The target was phosphoribosyl-ATP pyrophosphatase from Planctomycetota.

Target sequence: MPEDDVLNRLMSEIHNKAAQLPEKSYTTHLIRGGVEKMGAKILEEAAEVVDAAEKSTASDNDHLVYEACDVLYHLWVLLGSRGVTVDDLRRELQRREGTSGLEEKASRKAPDAT

Starting minibinder: SEEVEFEIQYARFKLGWLFARRRSLLARRRAILAALAAGIDVAENERALREVNGFIEHANEQIEKYSRKLAAYLALR

Here is the predicted structure of the unmutated complex.
């Protein structure tokens, strides 16, 4: 089941590349460039996603998803180079779901002015 | 230089994904055209055909962009 999750498989591949640093790999070049290089590519790809969304019609959502995966890849490289797992991300998002529910309940009369 | 080599690897990485995406889109288009020829879900498949053709066009634009970038950086090597 976890092995069939493509997001887990991608993270596992990046962990392997971070350990092996194969010379003919774009991922190796990213990792060796450090946070500065990896971060620059995450931002560059994110800008391309925003541009695609601004140019898209309803019929272009498949294309937008394709471009978004370039951002996910570069984010996964940064995270994976630090040993982060997909499970780490799931746990944080799950924590936010619980917090959001408590905040929603506590802020029942919260205004919608902001 | 390190910057030129980085950009070569990046362009090759992008082209690999773009070629794979175009292959997938072309296979999807073949299936849509076969369904249309068989008269199956004609209105829906005509819409799908227009959408996949748009995706193919964009993939071709991106392939040209990164092919030109790759050639430019290879010339700087």
């Amino acid at each position: 089941m976890p092995e069939d999750d493509v997001l887990n498989r991608l993270m596992s591949e990046i962990h392997n590349k971070a350990a092996q640093l194969p010379e003919k790999s774009y991922t190796t070049h990213l990792i060796r460039g450090g946070v500065e290089k990896m971060g620059a590519k995450i931002l560059e790809e994110a800008a391309e996603v925003v541009d695609a969304a601004e140019k898209s019609t309803a019929s272009d959502n498949d294309h937008l998803v394709y471009e978004a995966c370039d951002v996910l890849y570069h984010l996964w490289v940064l995270l994976g180079s630090r040993g982060v797992t997909v499970d780490d991300l799931r746990r944080e998002l799950q924590r936010r779901e619980g917090t959001s529910g408590l905040e929603e309940k506590a802020s029942r009369k919260a205004p919608d002015a902001t | 230089s390190e910057e030129v080599e980085f950009e070569i690897q990046y362009a090759r990485f992008k082209l690999g994904w773009l070629f794979a995406r175009r292959r997938s889109l072309l296979a999807r288009r073949r299936a849509i055209l076969a369904a249309l020829a068989a008269g199956i879900d004609v209105a829906e498949n005509e819409r799908a055909l227009r959408e996949v053709n748009g995706f193919i066009e964009h993939a071709n634009e991106q392939i040209e962009k990164y092919s030109r970038k790759l050639a430019a950086y290879l010339a700087l090597r």

All structures and binding effects described here, however plausible, were predicted rather than measured.

## Design 1: F55S

The swap F55S, in binder helix 2, was predicted to be beneficial and gave the current lead. The phenylalanine had rested against target D60, D62 and H63, whereas serine hydrogen-bonded to D62. A small polar group may have suited this acidic patch more, although binder H58 lost its hydrogen bond to target H63.

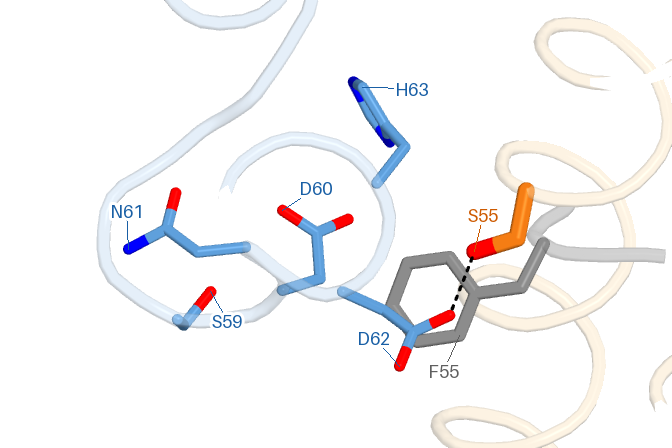
F55S with the old side chain in gray, the new in orange, and target residues including D60, D62 and H63 in blue. The close-ups each come from a single predicted structure, whose polar contacts are dashed; the text follows the consensus of the predictions, so the two can differ.

## Design 2: E7D, R21P, K65Y

With E7D and R21P in helix 1 and K65Y in helix 2, the design was predicted to bind worse. The original residues had formed salt bridges with target K41, D62 and E48, respectively. No reliable pose emerged, so broken charge pairs and a proline-distorted helix were only possible explanations.

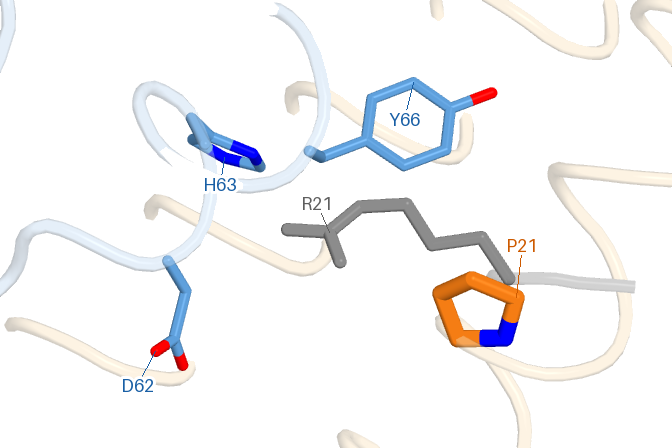
R21P near target D62, H63 and Y66.

## Design 3: Q62S

Q62S in helix 2 was predicted to be neutral and was not kept. Glutamine had only grazed target E48 and E67, and serine did likewise with H63 and E67, so there was probably little to lose.

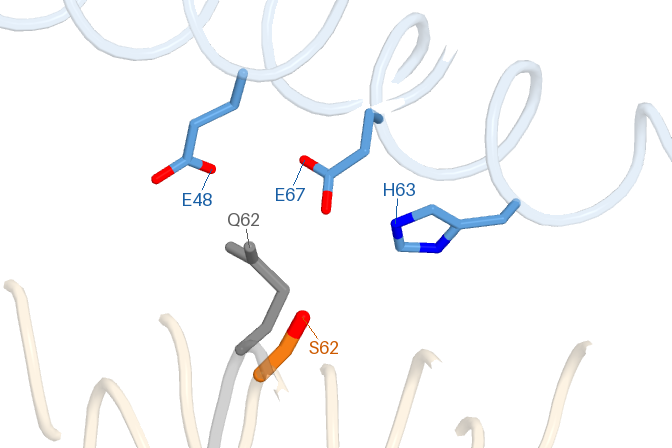
Q62S beside target E48, H63 and E67.

## Design 4: F6M, E7W

Pairing F6M with E7W in helix 1 was inferior by the score. Binder F6 had lain against target H29, L30 and K41, while E7 formed a salt bridge with that lysine. Tryptophan could not supply the charge, a plausible cost, but the new binding geometry was uncertain.

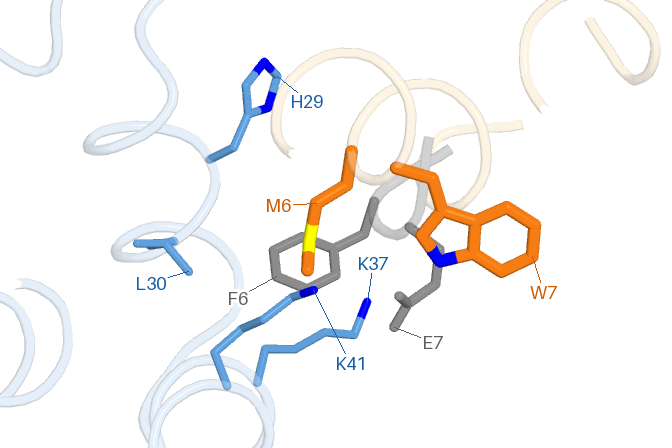
F6M and E7W with target H29, L30, K37 and K41.

## Design 5: F13N, R21Q

Together, the helix 1 swaps F13N and R21Q were predicted to be neutral, leaving the current lead in place. Position 13 gave up packing against target Y26 and Y73, and position 21 traded a salt bridge with target D62 for a hydrogen bond to D60. The binder shifted, bringing its F6 onto target K24 and S25, which may have offset the losses.

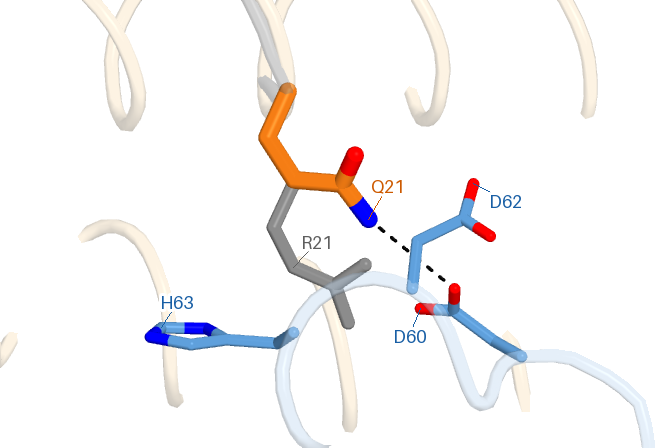
R21Q near target D60, D62 and H63, with the old binder laid onto the new pose.

## Design 6: F13H, Q62K

Carrying F13H and Q62K, this design was predicted to bind far better and became the current lead. Binder H13 hydrogen-bonded to target Y66 instead of packing against Y26 and Y73. Binder K62 formed salt bridges with target E48 and D51, where glutamine had made little contact.

The pose also moved: binder W17 gained packing against target D62 and H63, and binder K14 paired with target E67, while binder R21 lost its bridge to D62. Closer charge matching probably helped, but neither swap was tested alone.

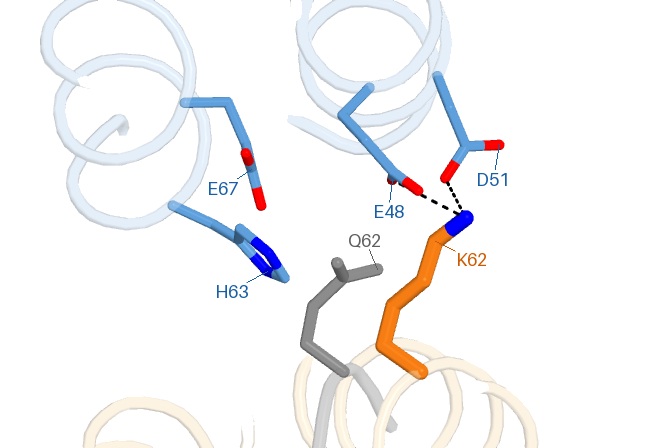
Q62K among target E48, D51, H63 and E67.

## Design 7: E3D

Shortening a helix 1 side chain with E3D was predicted to be deleterious. The salt bridge to target K37 survived, but the binder shifted, and its H13 lost the hydrogen bond to target Y66 while its W17 left target D62. Keeping the bridge with a shorter reach may have displaced the helix.

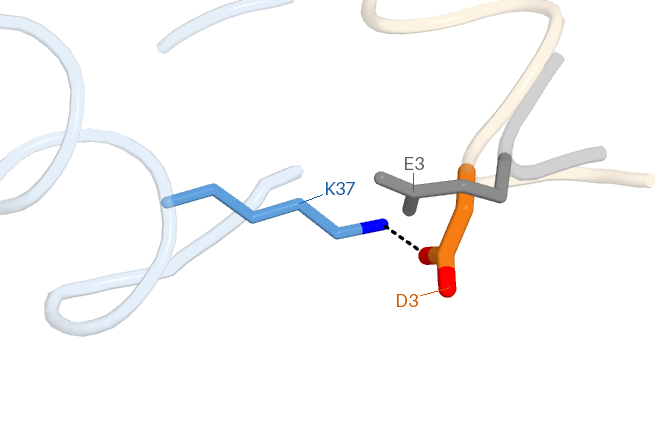
E3D and target K37, with the old binder laid onto the new pose.

## Design 8: E7W, Y10W

Two tryptophans in helix 1, E7W and Y10W, made the design far inferior by the score. Binder E7 had paired with target K37 and K41, and Y10 had packed against target Y26 and E44 while hydrogen-bonding to E45. The complex could not be modelled confidently, but these polar contacts may have tolerated bulky indoles poorly.

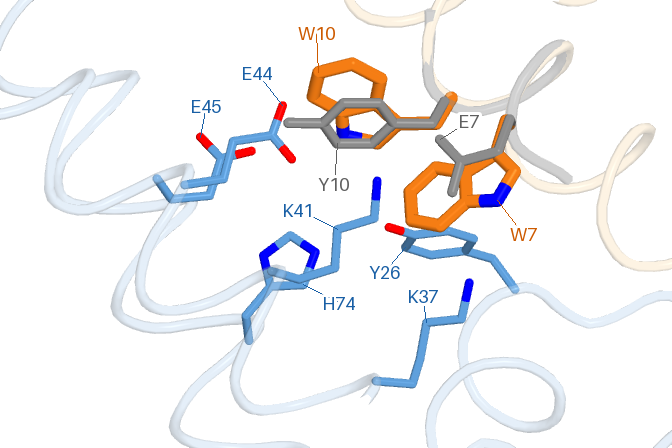
E7W and Y10W laid onto the earlier pose, near target Y26, K37, K41 and E45.

## Design 9: F6G, R23K, H58F

The combination of F6G, R23K and H58F was superior by the score, and all three were carried forward. In helix 2, F58 gave up histidine's hydrogen bonds to target D51 and H63 but packed against D51, A52, K55 and H63. In helix 1, glycine lost most of the contact F6 had made with target K24, S25, Y26 and H29, and position 23 had no stable contact either way. The new ring may have fitted its site more snugly, though its contribution was not isolated.

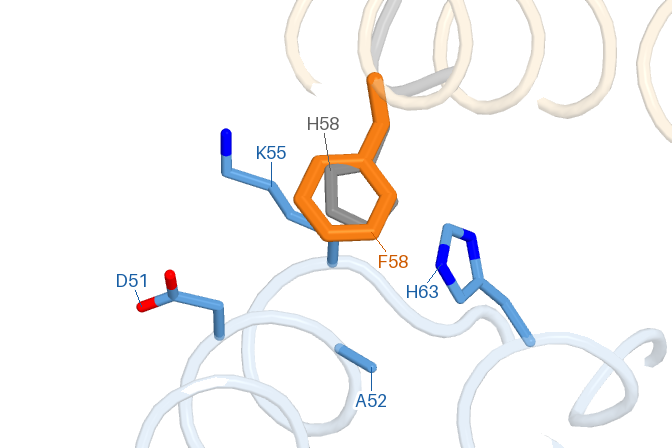
H58F against target D51, A52, K55 and H63.

## Design 10: E2H, K14M, K62H

After E2H, K14M and K62H, the binder was predicted to bind far worse. Its E2 had made a backbone hydrogen bond with target H29, K14 had bridged target E45, E67 and D70, and K62 had bridged target E48 and D51. Removing two positive charges from this acidic surface was the likely problem, although there was no trustworthy pose to check.

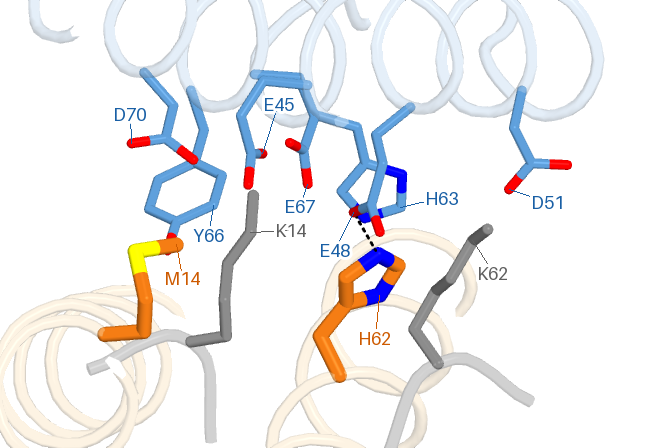
K14M and K62H with target residues including E45, E48, D51, E67 and D70.

## Design 11: S55H

S55H was predicted to be beneficial, making this the current lead. By then the serine only brushed target D60. Histidine packed against target loop residues T57 and D60 and hydrogen-bonded to T57, suggesting that the site rewarded a polar side chain with more reach.

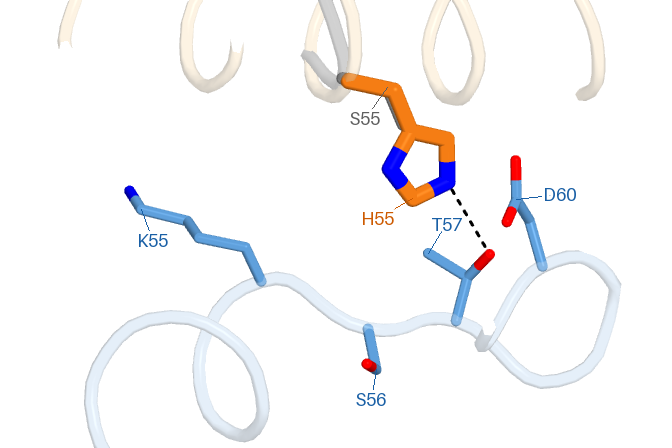
S55H beside target K55, S56, T57 and D60.

## Design 12: G6F, H13R, H55L

G6F, H13R and H55L came out about level by the score and were not adopted. Binder F6 regained packing against target S25, Y26 and H29, while R13 kept the hydrogen bond to target Y66 and added a salt bridge to D70. Binder L55 still touched target D60 but lost T57. Gains and losses may have cancelled.

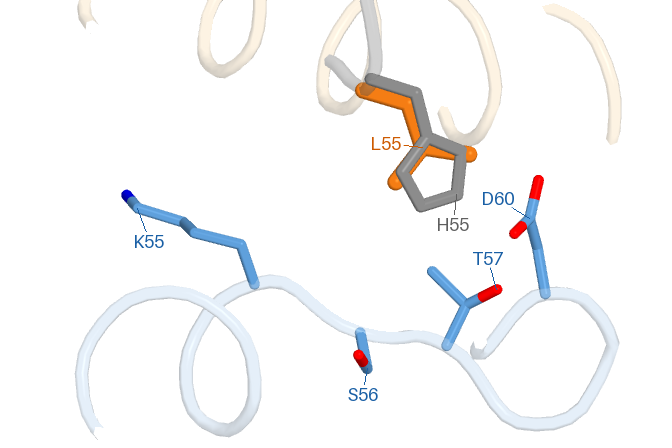
H55L beside target K55, S56, T57 and D60.

## Design 13: W17H, F58Y

W17H in helix 1 plus F58Y in helix 2 was predicted to be strongly deleterious. Tryptophan had covered target D62, H63 and Y66, whereas histidine packed only against Y66 and hydrogen-bonded to H63. Binder Y58 kept phenylalanine's partners and added a hydrogen bond to the backbone of target A52. Elsewhere, binder E3 lost its bridge to target K37. The smaller ring at 17 was a reasonable suspect, but the added hydroxyl could also have mattered.

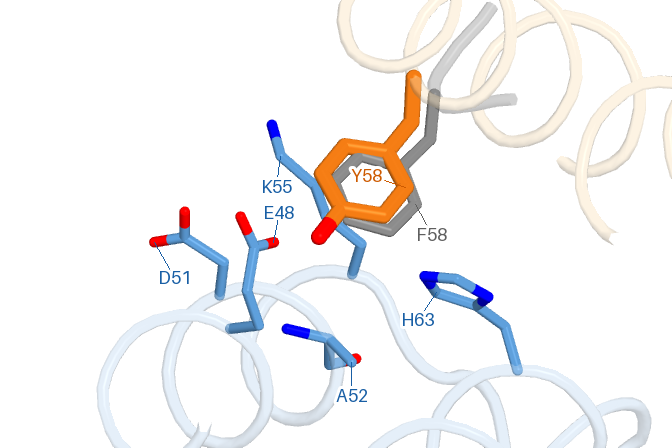
F58Y with target E48, D51, A52, K55 and H63.

## Design 14: W17S, L18S, F58Y

This design combined W17S, L18S and F58Y and was predicted to bind far worse. Binder S17 hydrogen-bonded to target Y66 but lost the indole's broad packing, and neighbouring position 18 remained marginal. Binder Y58 kept target H63 and hydrogen-bonded to E67, leaving D51, A52 and K55. New hydrogen bonds apparently could not replace the aromatic packing.

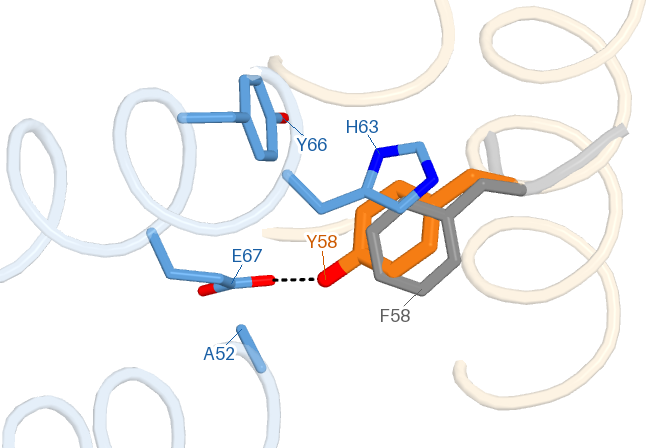
F58Y near target A52, H63, Y66 and E67, with the old binder laid onto the new pose.

## Design 15: E2W, G6S

Near the start of helix 1, E2W and G6S were predicted to be neutral and were not kept. Position 2 exchanged a salt bridge with target R32 for packing against H29 and G33. Binder S6 settled against target Y26 and H29 and hydrogen-bonded to K37, perhaps just compensating for the lost charge pair.

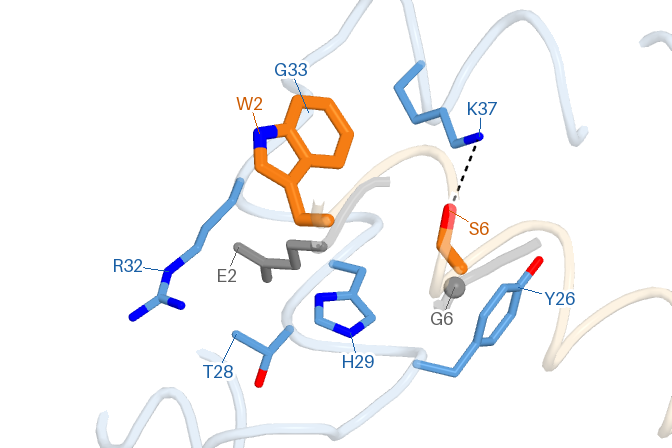
E2W and G6S near target Y26, H29, R32, G33 and K37.

## Design 16: E2R, E3H

With E2R and E3H, the design was predicted to bind about as well as the current lead, which stayed. Binder R2 lay against target R32, replacing a salt bridge with like charges, and H3 made a hydrogen bond to target K37 in place of another bridge. The contacts did not explain this tolerance.

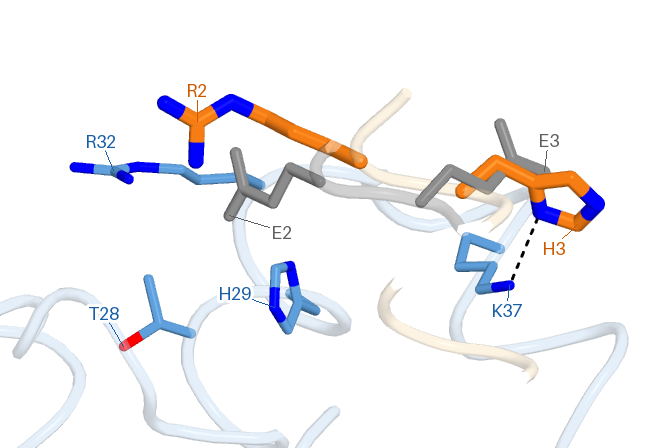
E2R and E3H with target T28, H29, R32 and K37.

## What the predictions favored

The best overall was design 11, which carried F6G, F13H, R23K, F55H, H58F and Q62K. It was predicted to bind far better than the start, with a confidently modelled interface.

Final sequence: SEEVEGEIQYARHKLGWLFARRKSLLARRRAILAALAAGIDVAENERALREVNGHIEFANEKIEKYSRKLAAYLALR

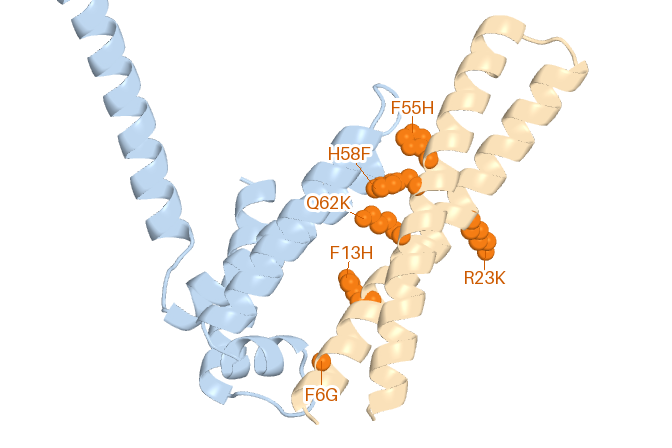
The final complex, with the target pale blue, the binder pale orange and the side chains changed from the start as orange spheres.

The predictions favored lysines at binder positions 14 and 62, facing target E45, E67 and D70 and target E48 and D51, respectively, and glutamate at 7 facing target K37 and K41. Binder Y10, W17 and F58 supplied aromatic packing, while histidines at 13 and 55 hydrogen-bonded to target Y66 and T57. Among these choices, only H55 was supported by a single swap. Binder positions 2 and 6 accepted varied side chains in combination.

The predictions disfavored shortening binder E3 to aspartate, as well as combinations that removed the two lysines, replaced E7, put proline in helix 1, or shrank W17 while placing tyrosine at 58.